Target, a glycosyltransferase family 2 protein from Escherichia coli (possibly one domain of it): MRKYENNIVISVIIPTYNNDKTIIEAIQSIVNVEMPVKYEVLVIDDGSVDQTSNLIAEYISQRKDNTIKYFLSKKTVV

Starting binder, a nanobody (VHH): QVQLQESGGGLVQAGGSLRLSCTVSGRISDTSILGWFRQAAGKGREFVAAMLWSDGRTYHTDSVKGRFTISKDSAKNTMYLQMNSLKPEDTAVYYCAHEDYDKDGGISFNFDNWGQGTQVTVSS

Computed backbone of the complex, before any changes:
């Protein structure tokens, strides 16, 4: 964590793989709730090959904050 | 800090092609992501595509999938957007953008370093 900007209290982890129908709704269910503490959302993509990664990138890029972070695994898909 | 300069915009007929260039002055780090955004008149800026510089992984918005291809030339510090099958709704100012991300902190896609933009106009 950067020393200046964040006192993150809660990290919400959303693991995902090939969930292009549901991933945005899952993220929205967290970020649309008013929380009394500073939080972040960590989306862990285990190597999706459908539209999951593109939907996440588009969704996050339209936001004006750093609440959501995206992690992509390099693992080979089946 | 890197500086970004777009080029390659212009007027093209529907169905045509253009290639945009984004030249980066300065060192591009191993944890850089470069992106293309566009803004049509009277609308908000929207995401088009992005690329992780070091490993070449790419992302696209759904509306350009199959028509636009993002690529790079590392020797020239240049990112490209190849735009094929252009439609009038692709008319916009196209911006190159850059983010340095923390490898352990994830990618925010919250680009805070921008070029000045290049106009693309697609006539029907």
């Amino acid at each position: 964590m950067r020393k200046y900007e964040n006192n993150i209290v809660i990290s919400v982890i959303i693991p995902t793989y090939n969930n292009d129908k549901t991933i945005i709704e899952a993220i929205q269910s967290i970020v649309n709730v008013e929380m009394p503490v500073k939080y972040e959302v960590l989306v862990i993509d285990d190597g999706s090959v459908d539209q999951t990664s593109n939907l996440i990138a588009e969704y996050i890029s339209q936001r004006k904050d750093n609440t959501i972070k995206y992690f992509l695994s390099k693992k080979t898909v089946v | 800090q890197v500086q970004l300069q777009e080029s390659g915009g212009g007027l093209v007929q529907a169905g045509g092609s253009l290639r945009l260039s984004c030249t980066v002055s300065g060192r591009i780090s191993d944890t850089s992501i470069l992106g293309w955004f566009r803004q049509a008149a009277g609308k908000g800026r929207e995401f088009v595509a992005a690329m992780l510089w070091s490993d070449g992984r790419t992302y696209h918005t759904d509306s350009v999938k199959g028509r636009f291809t993002i690529s790079k030339d590392s020797a020239k510090n240049t990112m490209y957007l190849q735009m094929n099958s252009l439609k009038p709704e692709d008319t916009a100012v196209y911006y190159c953008a850059h983010e340095d991300y923390d490898k352990d902190g994830g990618i925010s896609f919250n680009f805070d370093n921008w070029g000045q933009g290049t106009q693309v106009t697609v006539s029907s």

The site on the target comprises a helix (Q51 to Q62), a loop (R63 to N66) and the strand that follows (I68 to L72). Binder framework residues F37 and F47 rest on the helix, while H60 and T61 hydrogen-bond to target N54 and E58, respectively. Y59 of CDR2 and F109 of CDR3 each touch both helix and strand, and other CDR3 residues meet the strand and loop. Numbering is sequential along each chain and follows no antibody scheme. Every structure and outcome here is computed, and none comes from a binding measurement.

Each step makes one replacement in the binder and compares it with the reference, the best design so far.

Step 1. I107D, in CDR3, is strongly disfavored by the calculation. I107 pairs with target Y70 through a backbone-to-backbone hydrogen bond, and the aspartate variant cannot be placed reliably. Aspartate has the same backbone groups, so the likely trouble is its side chain, which is charged and poorly suited to strand pairing.

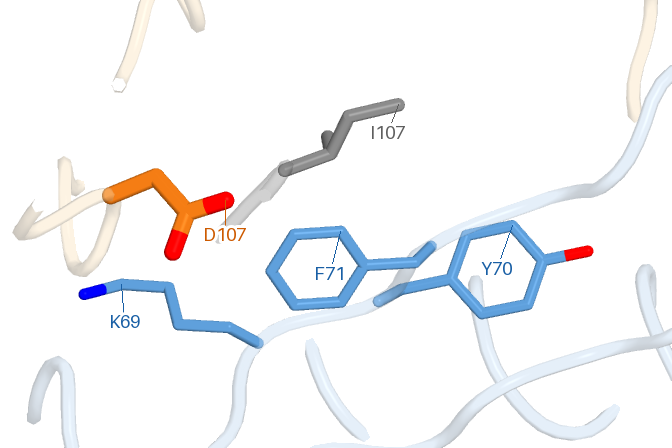
I107D overlaid on the reference pose near target K69, Y70 and F71, with the old side chain gray, the new one orange and target residues blue. In every panel, a dashed line is a polar contact in that particular model; the text follows the consensus of the predictions, so the two can differ.

Step 2. F109Y, in CDR3, is expected to hurt. The phenyl ring lies against target A57, I60, S61 and Y70, and with tyrosine the binding arrangement becomes uncertain. The added hydroxyl may be hard to accommodate in this largely nonpolar patch.

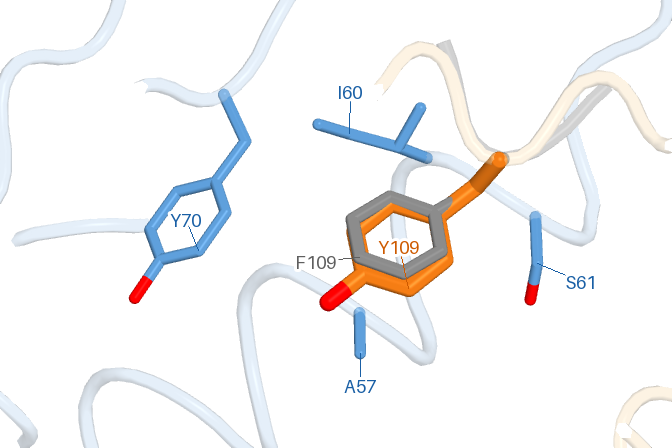
F109Y among target A57, I60, S61 and Y70.

Step 3. The calculation strongly disfavors Y59Q, in CDR2. The tyrosine spans target S53 and A57 on the helix and Y70 on the strand, whereas glutamine yields no dependable model of the complex. A flexible amide is probably a poor substitute for the broad face of a ring.

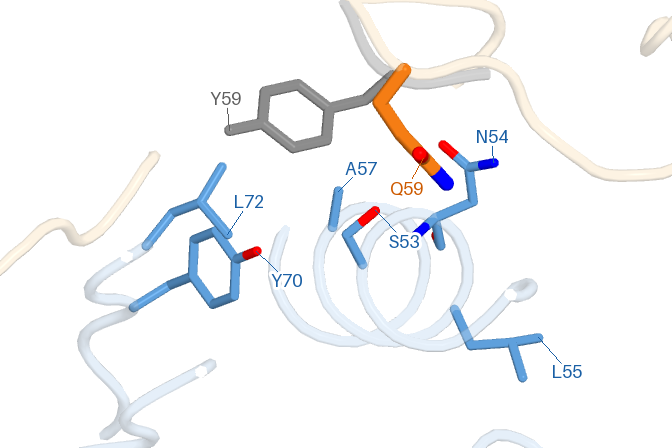
Y59Q overlaid on the reference pose, near target S53, A57, Y70 and L72.

Step 4. D104H, in CDR3, is disfavored. D104 only grazes target F71, yet the histidine variant has no well-defined position on the target. So slight a contact does not explain the loss.

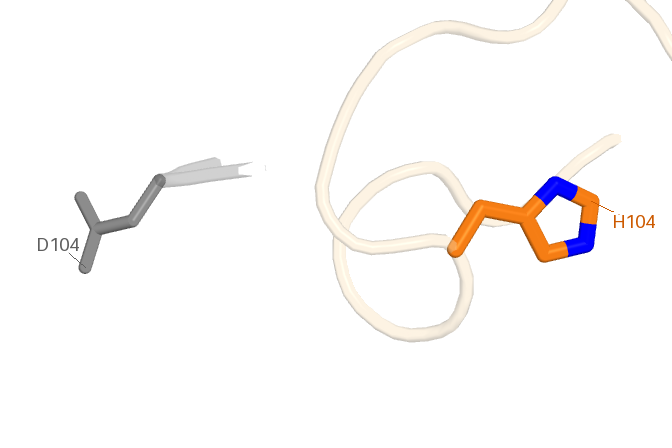
D104H overlaid on the reference pose, with no target residue near enough to draw.

Step 5. Y59F is expected to help. The ring keeps its contacts with target S53, A57 and Y70, and binder I107 now also packs against Y70. The hydroxyl thus appears dispensable, and removing it may lower the cost of shielding the ring from water. F59 is carried forward in the new reference.

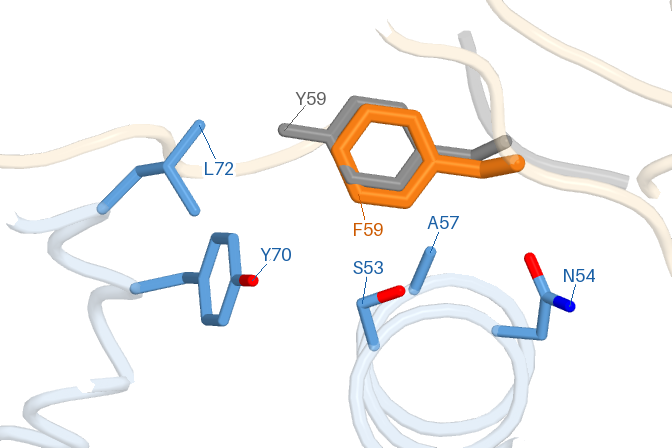
Y59F beside target S53, N54, A57, Y70 and L72.

Step 6. F109I is expected to hurt badly. Phenylalanine reaches target A57, I60, S61 and Y70, but the isoleucine variant finds no convincing fit. Hydrophobicity alone seems insufficient. Together with the tyrosine result, this points to a need for a flat ring without a polar tip.

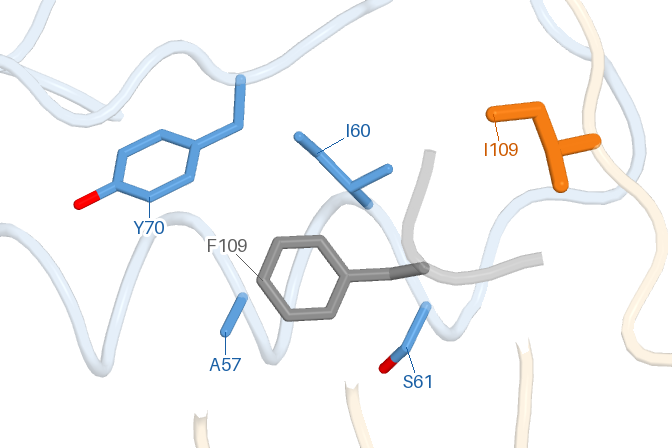
F109I overlaid on the reference pose, among target A57, I60, S61 and Y70.

Step 7. F59L comes out strongly disfavored. Leucine still touches target S53 and A57 but loses Y70. The smaller side chain apparently covers the helix without bridging to the strand as the ring does.

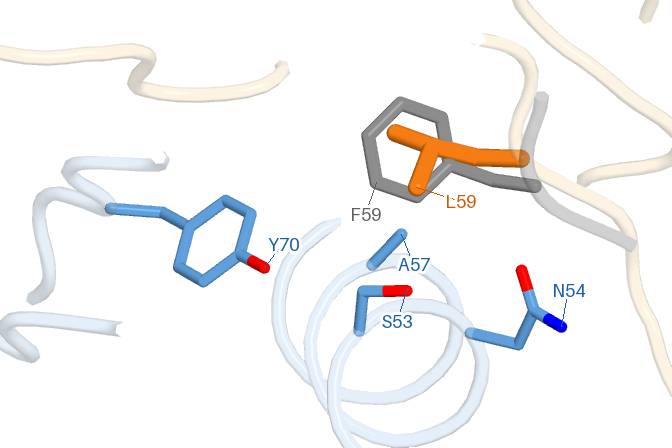
F59L beside target S53, N54, A57 and Y70.

Step 8. The calculation weighs heavily against F59A. Cutting back to a methyl group removes the ring that met target S53, A57 and Y70, and the binder's placement becomes unreliable. With glutamine and leucine also faring poorly, the aromatic ring shared by tyrosine and phenylalanine looks like the important feature.

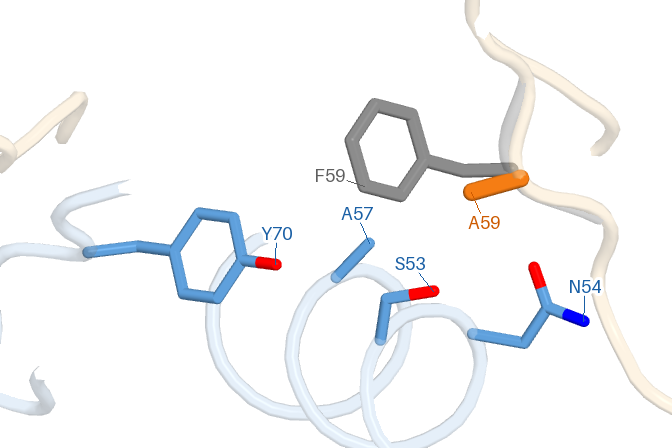
F59A overlaid on the reference pose, beside target S53, N54, A57 and Y70.

Step 9. F109Y, now in the presence of F59, is strongly disfavored. The tyrosine retains the contacts with target A57, I60, S61 and Y70, but binder F59 loses target Y70 and picks up L72. Both binder rings lean on Y70 in the reference, so a hydroxyl on one may disturb the seating of the other.

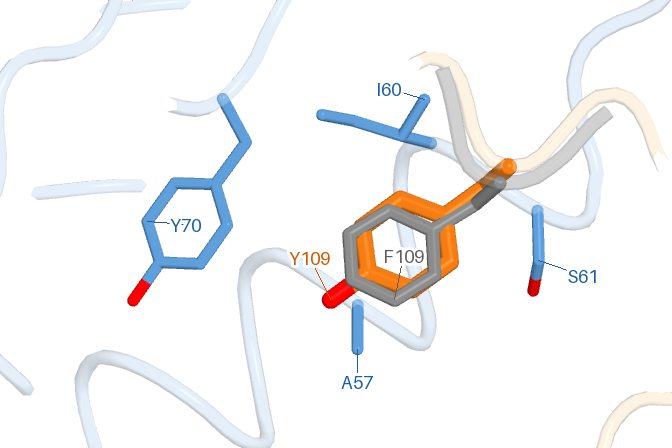
F109Y shown with target A57, I60, S61 and Y70.

Step 10. The calculation favors N110Q, in CDR3. Asparagine hydrogen-bonds to target N66. Glutamine instead bonds to the backbone of target I60 and R63 and rests against D65. Its extra methylene plausibly lets the amide reach the end of the helix, where backbone carbonyls often lack partners. Q110 joins F59 in the reference.

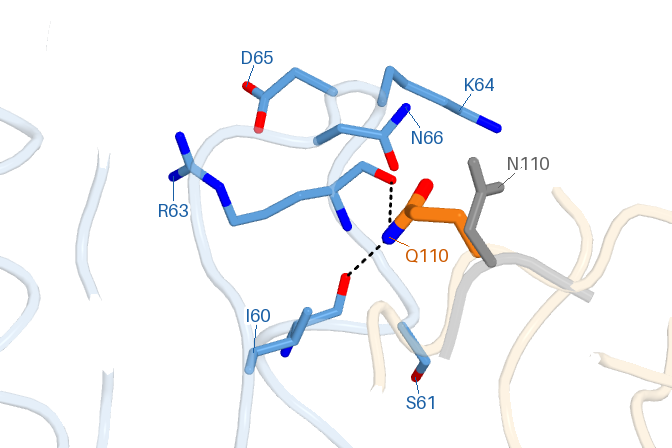
N110Q next to target I60, R63, D65 and N66.

Step 11. Q110P is expected to hurt severely. The amide that bonded to the backbone of target I60 and R63 is gone, and no trustworthy arrangement emerges. Proline cannot donate a hydrogen bond and also constrains the binder's backbone, and either could contribute.

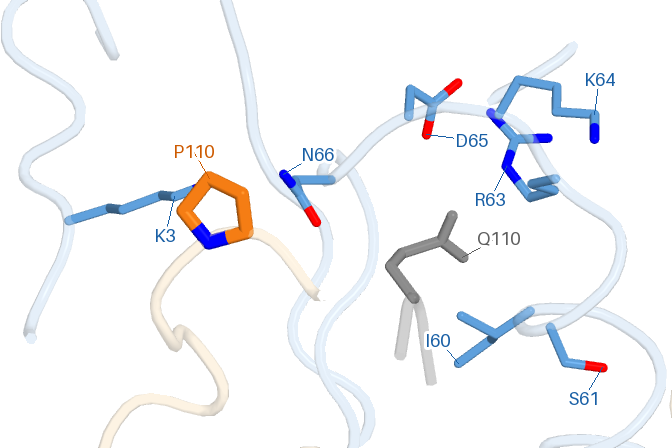
Q110P overlaid on the reference pose, next to target I60, R63, D65 and N66.

Step 12. D102E, in CDR3, is strongly disfavored by the calculation. D102 has no persistent target contact in the reference, yet lengthening it while keeping its charge leaves the complex poorly defined. The contacts offer no explanation.

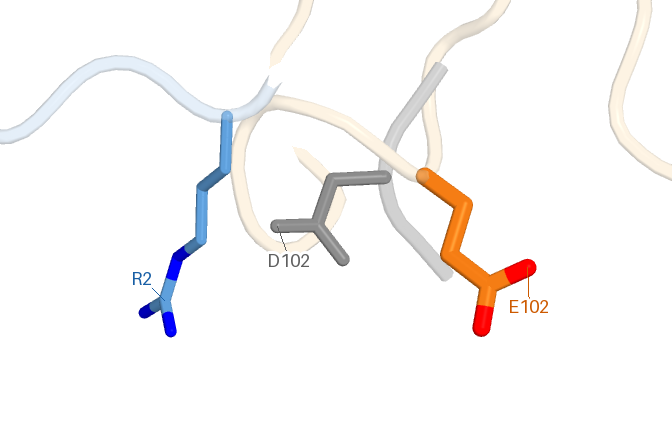
D102E overlaid on the reference pose, with target R2.

Step 13. K103P, in CDR3, is predicted to make little difference. Lysine and proline both just brush target F71, and binder T61 loses its packing against target E58 at no evident cost. The lysine side chain seems to contribute little. The reference stays as it is, with K103.

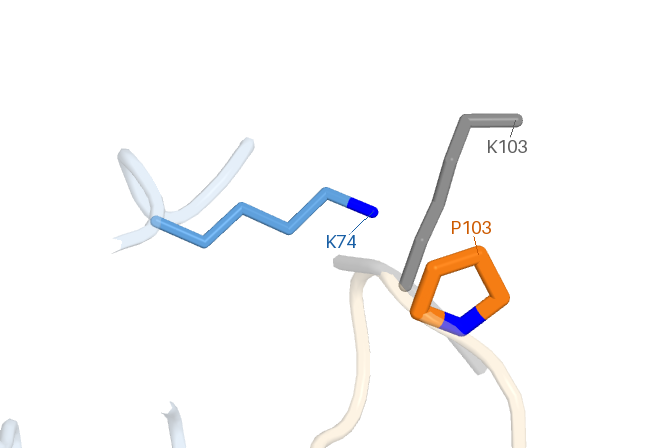
K103P with target K74.

Step 14. For S108I, in CDR3, the calculation is strongly unfavorable. Serine sits against target K69, while the isoleucine variant cannot be positioned with confidence. A bulky, branched side chain may crowd the target strand right beside the backbone pairing made by binder I107.

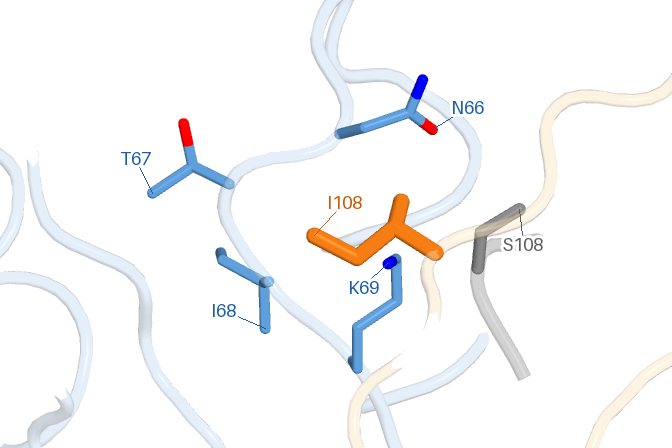
S108I overlaid on the reference pose, along target N66, T67, I68 and K69.

Step 15. I107W is expected to hurt a great deal. Tryptophan keeps the backbone hydrogen bond with target Y70 and packs against that residue. Elsewhere, binder R57 gains a hydrogen bond to the backbone of target S73, and binder T61 loses its packing on target E58, a loss that was harmless in step 13. These changes do not account for the result, though the large indole may be awkward to fit.

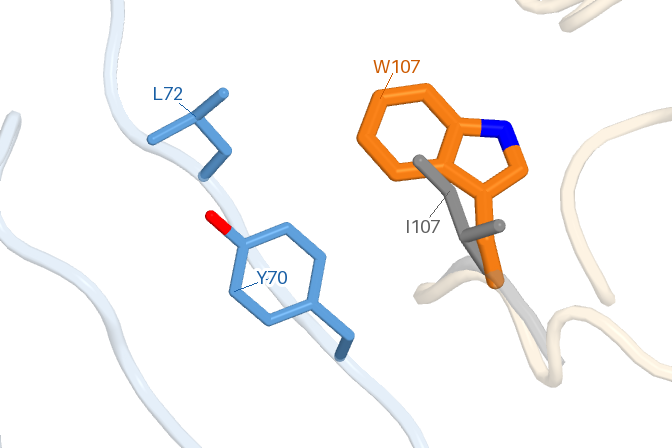
I107W beside target Y70 and L72.

Step 16. The calculation strongly disfavors G105S, in CDR3. Glycine makes only glancing contact with target K69 and F71, and with serine the binding geometry is unresolved. The loop may need a backbone shape or a close approach that glycine allows, but the contacts alone do not show this.

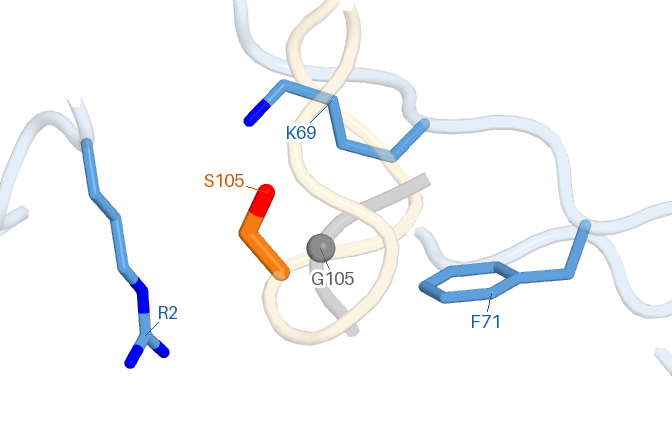
G105S overlaid on the reference pose, near target R2, K69 and F71.

Step 17. Q110R is expected to hurt. Arginine trades the hydrogen bonds to the backbone of target I60 and R63 for bonds to the backbone of K64 and D65, and lies against D65 and N66. The longer side chain seems to overshoot the end of the helix and settle for less useful partners in the loop.

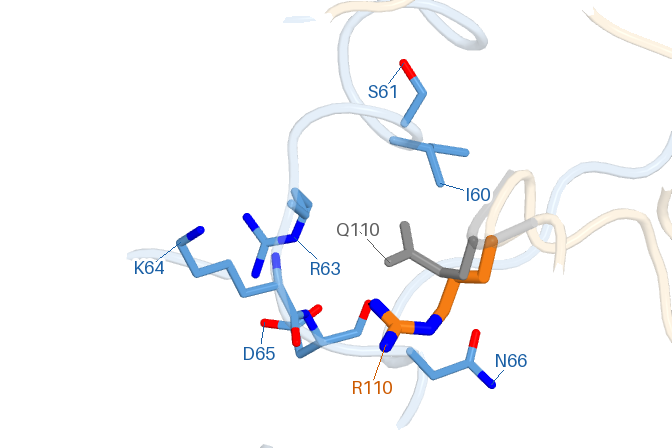
Q110R next to target I60, R63, K64, D65 and N66.

Step 18. Y101K, in CDR3, is favored by the calculation. Neither side chain holds a steady contact with the target, so the benefit appears indirect. Binder D102 gains a salt bridge with target K69, binder D55 meets target K74, and binder F59 extends to target L72, while binder T61 loses its packing on target E58. Lysine may alter how CDR3 sits and so bring these groups together. K101 is carried forward.

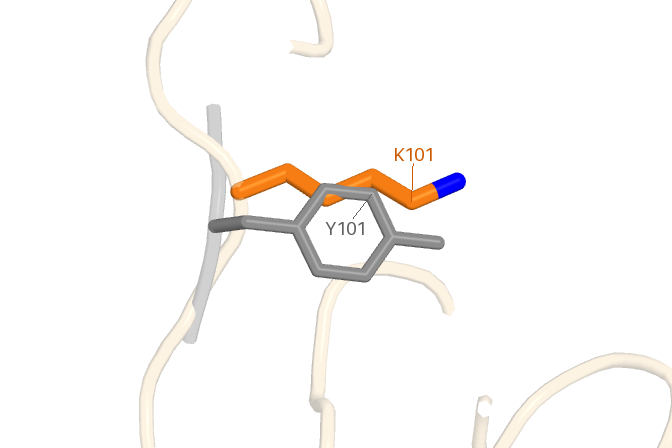
Y101K, with no target residue near enough to draw.

The best design overall combines Y59F, N110Q and Y101K. The calculation strongly favors it over the starting nanobody and models its interface with confidence.

Final sequence: QVQLQESGGGLVQAGGSLRLSCTVSGRISDTSILGWFRQAAGKGREFVAAMLWSDGRTFHTDSVKGRFTISKDSAKNTMYLQMNSLKPEDTAVYYCAHEDKDKDGGISFQFDNWGQGTQVTVSS

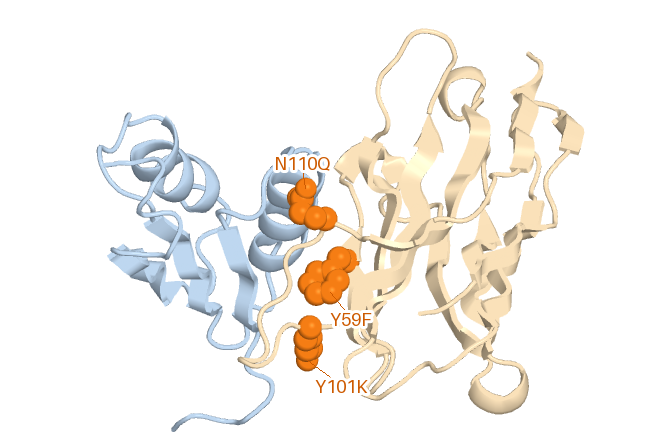
The whole final complex, with the target pale blue, the binder pale orange and the side chains that differ from the start as orange spheres.

Against this target, the predictions favor a binder that bridges helix and strand with phenylalanines at 59 and 109, both touching target A57 and Y70. Tyrosine is less suitable at either position, and the non-aromatic replacements tried are far poorer. At 110 they favor glutamine, whose amide reaches the backbone of target I60 and R63, over the shorter asparagine, the longer arginine and especially proline. Along the strand, they prefer isoleucine at 107, paired with the backbone of target Y70, to aspartate or tryptophan, and a small serine at 108 to isoleucine.

Around this core, the modelled binder holds the helix with F37, F47, H60 and T61 and touches target L72 with R57, although no step tests these residues. Acidic side chains at binder 55 and 102 form salt bridges with target K74 and K69, respectively, in the design with lysine at 101. The predictions also favor keeping D102, D104 and G105: each has little or no target contact when it is replaced, yet even a conservative change such as D102E or G105S is expected to hurt badly.